Side-chain changes in a minibinder against UPF0102 protein A3F80_05170

The target is UPF0102 protein A3F80_05170, from unclassified Candidatus Melainabacteria.

Target sequence: MGELIQSTRKKGSQSEKIAFDYLTKNNFSILNQNWRSGKYGEIDIIATDNSSGKLVFIEVKSRSTSTDDAKELVTKNKQRQLYKLAKSYLYLNGKENCSCRFDVIAIRINKEGNKLEHIRNAFYK

Starting binder sequence: DEEEEEELEARDSPEVNARIRELIREMLADQGLTVADLMKSRNPKLRLHYRELAREAVAEEEAAQQQ

Structure prediction before any mutation:
Amino acid sequence: MGELIQSTRKKGSQSEKIAFDYLTKNNFSILNQNWRSGKYGEIDIIATDNSSGKLVFIEVKSRSTSTDDAKELVTKNKQRQLYKLAKSYLYLNGKENCSCRFDVIAIRINKEGNKLEHIRNAFYK
Amino acid sequence: DEEEEEELEARDSPEVNARIRELIREMLADQGLTVADLMKSRNPKLRLHYRELAREAVAEEEAAQQQ
Repeated sequence: MGELIQSTRKKGSQSEKIAFDYLTKNNFSILNQNWRSGKYGEIDIIATDNSSGKLVFIEVKSRSTSTDDAKELVTKNKQRQLYKLAKSYLYLNGKENCSCRFDVIAIRINKEGNKLEHIRNAFYK
Repeated sequence: DEEEEEELEARDSPEVNARIRELIREMLADQGLTVADLMKSRNPKLRLHYRELAREAVAEEEAAQQQ
């Protein structure tokens, strides 16, 4: 638990904690959180979807409004960045041929409670 | 492959290549890996992949300087 790993607190840790809890209750096994590759970027959550055996790269997005378009939550540039980060993970772990996908978990936190939307296969289907 | 790596290194200035190496080292360090680990990889595309990521990071740095 190094000082640099504490940066999780700076990246919306409440939303990531909510996403983590949701995933563990919904038959996912968490492999990594905040998987970083230098200054190039990071993947918020990497998990196995135990229902399908697929490796899932997950971006967690926080929203403050009731109106959202989940497909617009992650920019094209961010999608490309996540794709390349995922390739790093796959290469390093010898999983180039494993079935995988990209999901988005959108969380809205307001006075009435938390609302979570899990968008499976959000991009690069 | 090794020929593609050599061609890419030749296209960049010594300063850019030094920055690329620094960035790769930092990327690997987050995973507890060294450049030696990268060079021992049996995946021939792994070194090219990391060079591509680092090149992109350099491009982002240069774009930010134009602001």

All structures and effects on binding described here are predicted by computer, and none has been measured in a laboratory.

The first mutant carries p.Lys40Arg, in the binder's third helix, where Lys40 makes no stable contact with the target. Carrying this mutation, the binder is predicted to be about unchanged in binding relative to the parent sequence, meaning the best design so far. Arg40 also stays clear of the target, although binder Met27 gains a contact with target Tyr40. Exchanging one positive side chain for another away from the interface probably alters little, and lysine is retained.

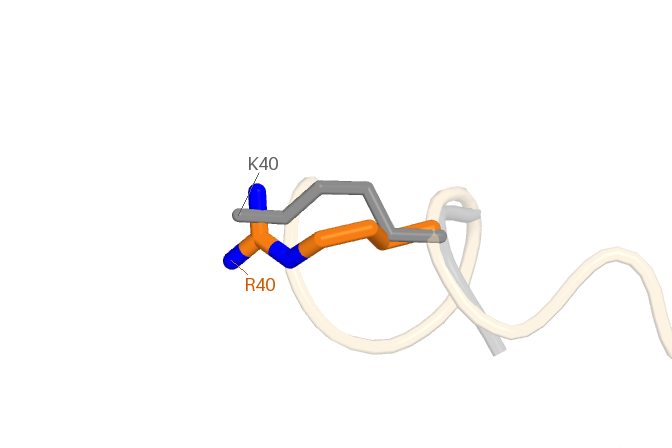
The site of p.Lys40Arg, with the old side chain in gray and the new one in orange; target residues, blue in close-ups, are too distant to appear here. In every panel, a dashed line is a polar contact in that particular model; the text counts only contacts that most of the models share.

The next mutation, p.Val35Ile, adds a carbon to another third-helix residue that has no lasting partner on the target. Under this mutation, predicted affinity holds roughly steady. Ile35 finds no partner either, which may be why the extra bulk does little. Elsewhere, binder Glu61 stops packing against target Lys39, at no evident cost. Valine stays.

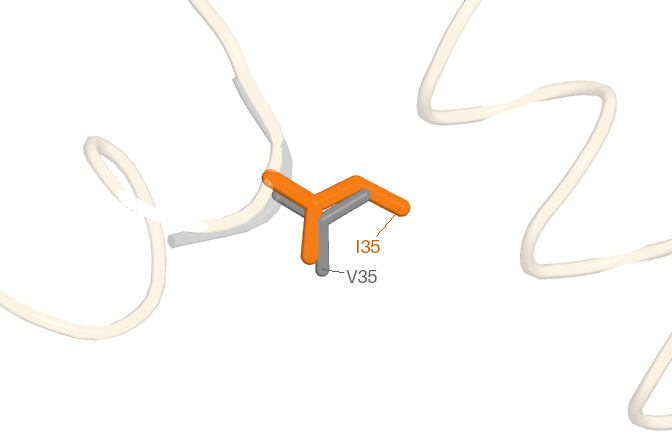
The site of p.Val35Ile, with no target residue near enough to be drawn.

Binder Asn43 lies in a loop and forms a hydrogen bond with target Glu96. The mutation p.Asn43His can be called neutral for predicted binding. His43 only grazes Glu96, so the hydrogen bond disappears without a clear penalty. This suggests that the bond contributes little, as is common where water can take the place of either partner. The parent sequence keeps asparagine.

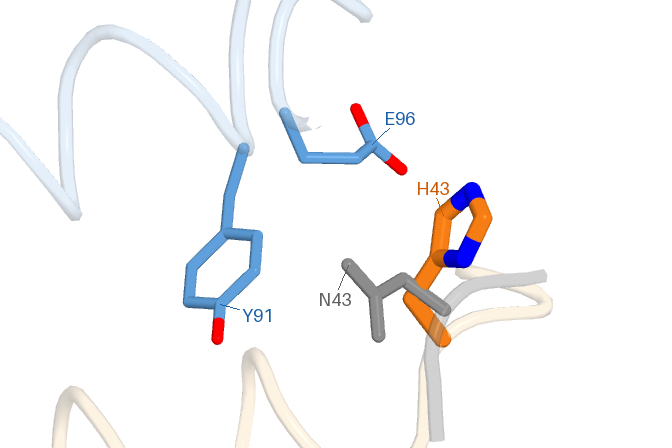
The binder's p.Asn43His, shown with target Tyr91 and Glu96.

The mutation p.Leu53Met falls in the binder's fourth helix, where Leu53 rests against target Tyr40 and Lys84. Versus the parent sequence, the mutant is predicted to bind better. Met53 touches the same two residues, while binder Met27 gains contact with target Tyr40 and binder Tyr50 loses contact with target Leu92. These contacts alone do not explain the gain. Methionine is longer than leucine and unbranched, so it may settle more closely against the aromatic ring and the hydrocarbon stem of the lysine. Met53 becomes part of the parent sequence.

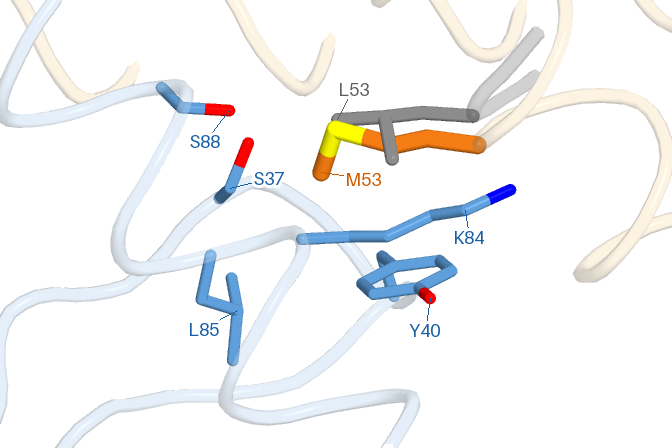
The binder's p.Leu53Met, shown with target Ser37, Tyr40, Lys84, Leu85 and Ser88.

Earlier in the same helix, p.Leu46Lys replaces a leucine that lies against target Tyr91. Under this mutation, the interface is expected to become weaker. Lys46 still reaches Tyr91, so the difference probably lies in the quality of the contact. Leucine offers the ring a compact nonpolar surface, whereas lysine is more flexible and carries a charge that is costly to shield from water. Leucine is retained.

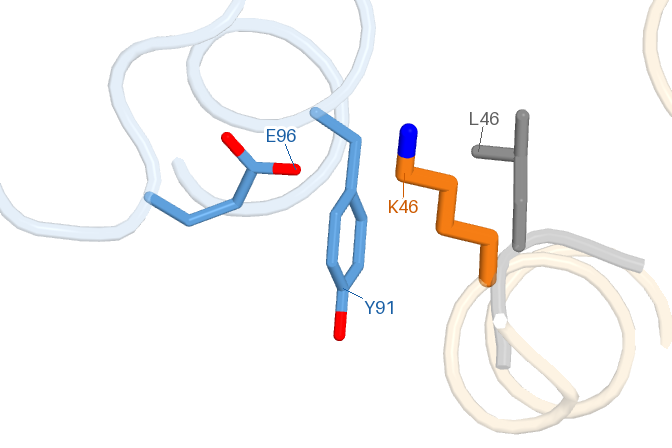
The binder's p.Leu46Lys, shown with target Tyr91 and Glu96.

The mutation p.Met53Val changes the methionine that now contacts target Tyr40 and Lys84. Carrying it, the binder is predicted to be impaired in binding relative to the parent sequence. Val53 keeps both partners, but binder Met27 leaves target Tyr40 and binder Tyr50 returns to target Leu92. Valine is short and branches next to the backbone, so it probably fills the space less well, and it is also less suited to a helix. Methionine stays.

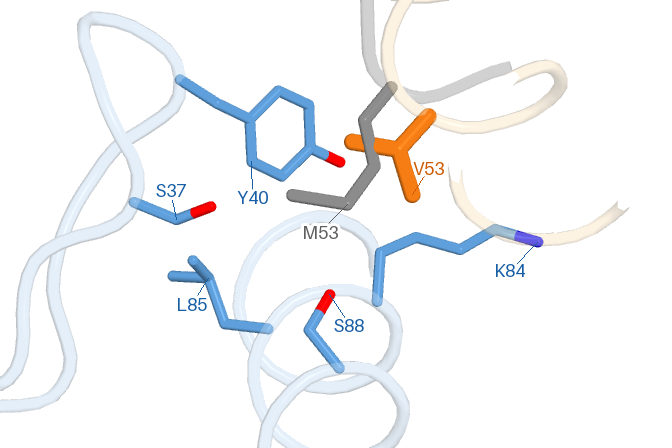
The binder's p.Met53Val, shown with target Ser37, Tyr40, Lys84, Leu85 and Ser88.

The next mutant carries p.His49Phe, also in the fourth helix. Binder His49 nestles among target Lys84, Lys87, Ser88 and Tyr91, making hydrogen bonds to the backbone of Lys84 and Ser88 and to the Ser88 side chain. Under this mutation, predicted affinity falls sharply. Phe49 touches only Lys87 and Tyr91 and makes none of those bonds. Binder Glu52 picks up a contact with target Lys84, and binder Leu33 loses its contact with target Leu92. Both rings are flat, but only histidine has nitrogens that donate and accept hydrogen bonds, and this stretch of target helix appears to depend on them. Histidine is retained.

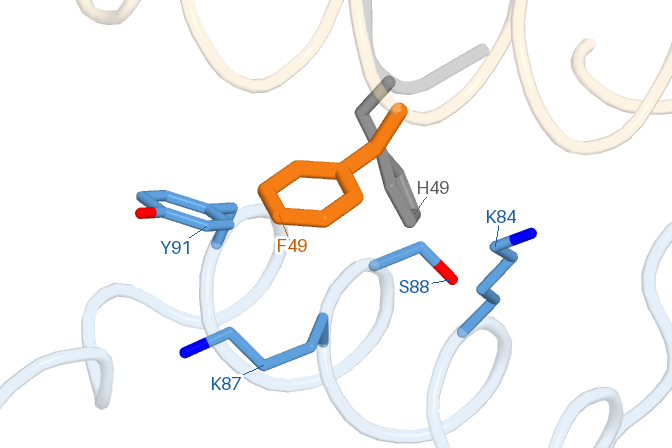
The binder's p.His49Phe, shown with target Lys84, Lys87, Ser88 and Tyr91.

Farther along the fourth helix, p.Ala57Leu replaces an alanine that has no consistent contact with the target. This mutation counts as a gain for predicted binding. Leu57 reaches target Lys39 and Tyr40, and the salt bridge to Lys39 passes from binder Glu61 to binder Glu26. The likely benefit is that leucine covers nonpolar surface beyond the reach of a methyl group, although the rearranged charge pair may also help. Leu57 joins Met53 in the parent sequence.

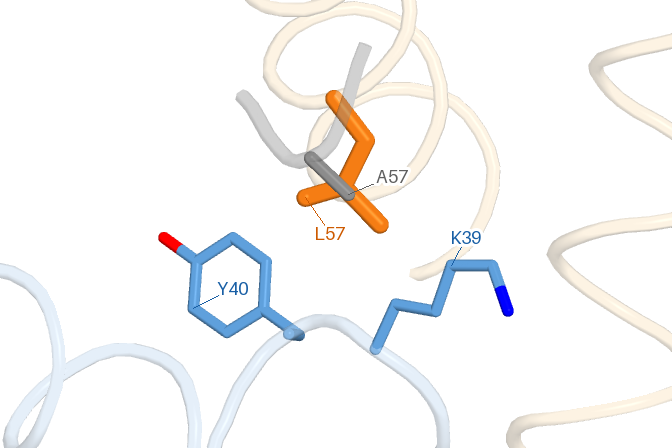
The binder's p.Ala57Leu, shown with target Lys39 and Tyr40.

The loop mutation p.Asn43His is now made in this updated parent sequence, in which Asn43 still bonds to target Glu96. Versus that parent, the mutant is predicted to bind about equally well. This time His43 preserves the hydrogen bond and also leans on target Tyr91. The added contact may be too peripheral to matter, and the mutation is not carried forward.

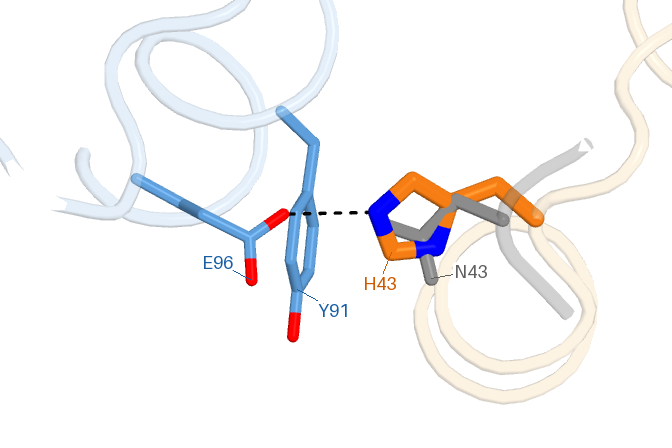
The binder's p.Asn43His, shown beside target Tyr91 and Glu96.

The mutation p.Met53Phe puts an aromatic ring in place of Met53, whose one steady partner in the current parent sequence is target Tyr40. Under this mutation, the modelled interface becomes much weaker. Phe53 contacts target Lys84 instead of Tyr40. Binder Glu56 loses both its hydrogen bond and its packing with that tyrosine, and the salt bridge from binder Glu26 to target Lys39 breaks, although binder Lys45 gains contact with target Tyr91. A rigid ring probably cannot fit where methionine bends into place, and so disturbs its neighbors. Methionine is retained.

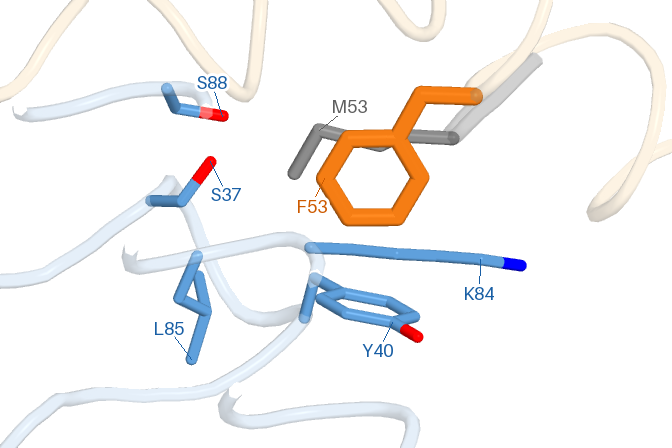
The binder's p.Met53Phe, shown with target Ser37, Tyr40, Lys84, Leu85 and Ser88.

In the binder's second helix, p.Gln31Tyr alters a residue facing a target strand. Gln31 lies against target Trp35 and makes hydrogen bonds to it and to the backbone of target Arg36. Carrying this mutation, the binder is predicted to bind less well than the parent sequence. Tyr31 touches Trp35 and target Leu92 and keeps the backbone bond, but the hydrogen bond to Trp35 is gone. Binder Glu26 and Leu33 also lose their respective contacts with target Lys39 and Leu92. The larger ring apparently does not repay these losses, and glutamine stays.

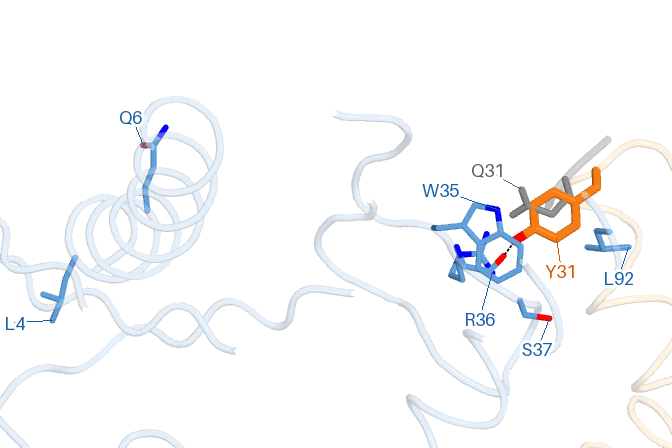
The binder's p.Gln31Tyr, shown with target Leu4, Gln6, Trp35, Arg36, Ser37 and Leu92.

The next mutant carries p.Ser41Met, in the third helix, where Ser41 makes no stable contact with the target. Under this mutation, predicted affinity goes up. Met41 extends to target Leu92, binder Lys45 comes to rest on target Tyr91, and binder Asn43 gives up its hydrogen bond to target Glu96. A long nonpolar side chain suits a leucine partner, and burying the two together probably outweighs the lost polar contact. Met41 enters the parent sequence.

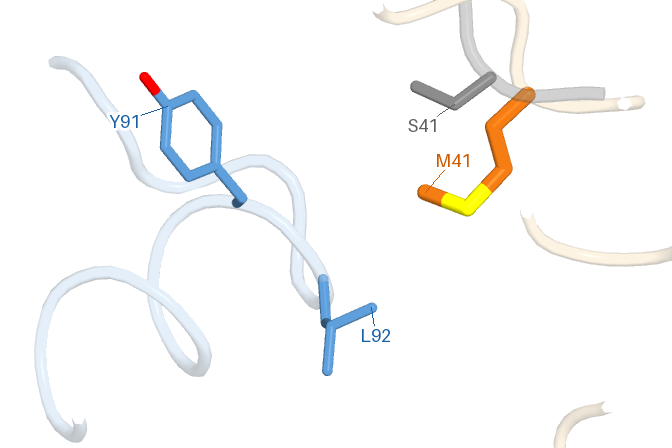
The binder's p.Ser41Met, shown with target Tyr91 and Leu92.

With Met41 in place, p.Asn43His replaces an asparagine that now only brushes target Tyr91 and Glu96. The mutation is best described as neutral for predicted binding. His43 packs against Tyr91 and bonds to Glu96, and binder Leu46 gains contact with target Leu92. Histidine has thus made little difference in three backgrounds, which suggests that contacts from this loop position carry little weight. Asparagine is retained.

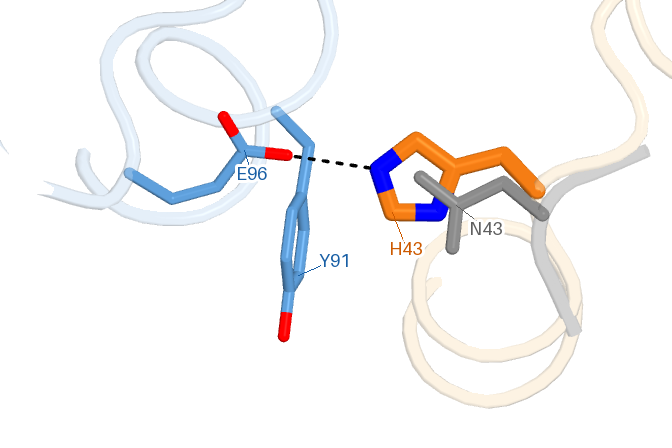
The binder's p.Asn43His, with target Tyr91 and Glu96 alongside.

The mutation p.Lys40Arg is also repeated in the current parent sequence, where binder Lys40 still has no regular partner on the target. Versus that parent, the mutant is expected to bind about as well. Arg40 forms no lasting contact, consistent with a position outside the interface, and lysine stays.

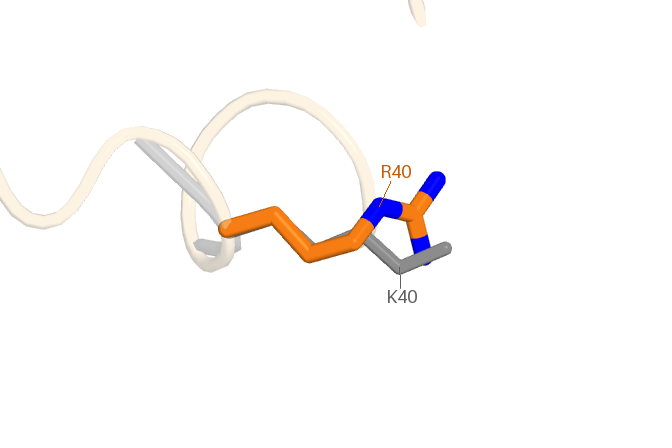
The site of p.Lys40Arg, with no target residue close enough to appear.

The mutation p.Gln31Met substitutes a nonpolar side chain of similar length for the glutamine that packs against target Trp35 and bonds to both Trp35 and the Arg36 backbone. Under this mutation, the interface is predicted to weaken. Met31 touches Trp35 and target Leu92 but makes neither hydrogen bond. Binder Met27 gains contact with target Tyr40, while binder Glu26 loses its salt bridge to target Lys39. Tyrosine and methionine both reach Leu92 and both forfeit the bond to Trp35, so the glutamine amide seems to be worth more than the extra packing. Glutamine is retained.

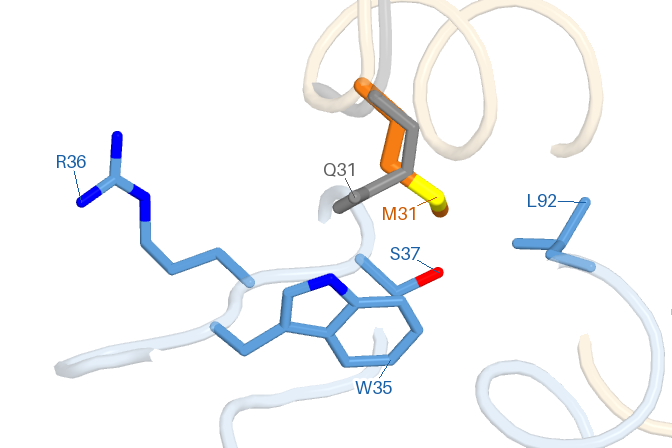
The binder's p.Gln31Met, shown with target Trp35, Arg36, Ser37 and Leu92.

The mutation p.Leu57Trp enlarges the fourth-helix residue that lies across target Lys39 and Tyr40. Carrying it, the binder is computed to be impaired in binding relative to the parent sequence. Trp57 contacts Lys39 but no longer Tyr40, and the salt bridge from binder Glu26 to Lys39 is lost. The broad indole ring is probably too large for the space that leucine occupies. Leucine stays.

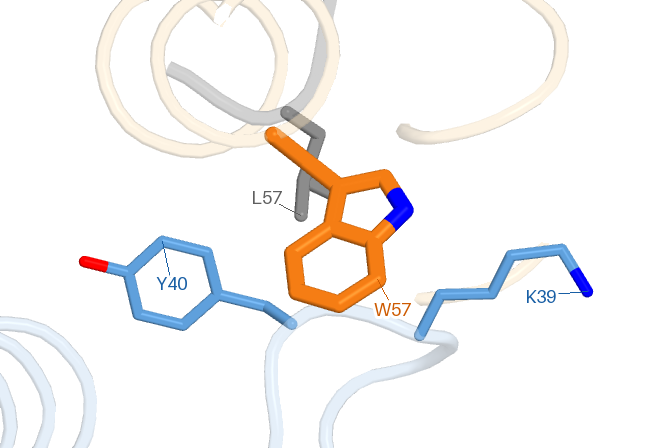
The binder's p.Leu57Trp, shown with target Lys39 and Tyr40.

The best design overall combines p.Ser41Met, p.Leu53Met and p.Ala57Leu. It is predicted to bind far better than the starting design, and its interface is modelled with confidence.

Final binder sequence: DEEEEEELEARDSPEVNARIRELIREMLADQGLTVADLMKMRNPKLRLHYREMARELVAEEEAAQQQ

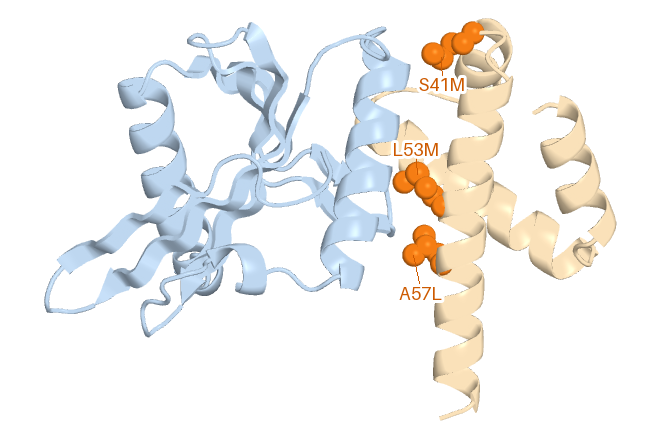
The whole final complex, with the target in pale blue, the binder in pale orange and the side chains that differ from the start as orange spheres.

Against this target, the predictions favor two polar anchors surrounded by well-fitted nonpolar side chains. The anchors are binder His49, which bonds to the target helix at Lys84 and Ser88, and binder Gln31, which bonds to the strand at Trp35 and Arg36. The favored packing comes from a flexible methionine at binder position 53 against target Tyr40, a leucine at 57 against target Lys39 and Tyr40, a leucine at 46 against target Tyr91 and a methionine at 41 against target Leu92. Acidic residues complement the target's positive charges, with binder Glu26 pairing with Lys39 and binder Glu56 with Arg80 and Lys84, although no mutant tests either directly.

The predictions argue against trading the anchors' hydrogen bonds for nonpolar bulk, placing large aromatic rings at binder positions 53 or 57, shortening 53 to valine or putting lysine at 46. They are largely indifferent to the mutations tried at 35, 40 and 43. What they favor is nonpolar reach toward the target's Tyr40 and Leu92, with side chains long enough to make contact and slim enough to leave the anchors in place.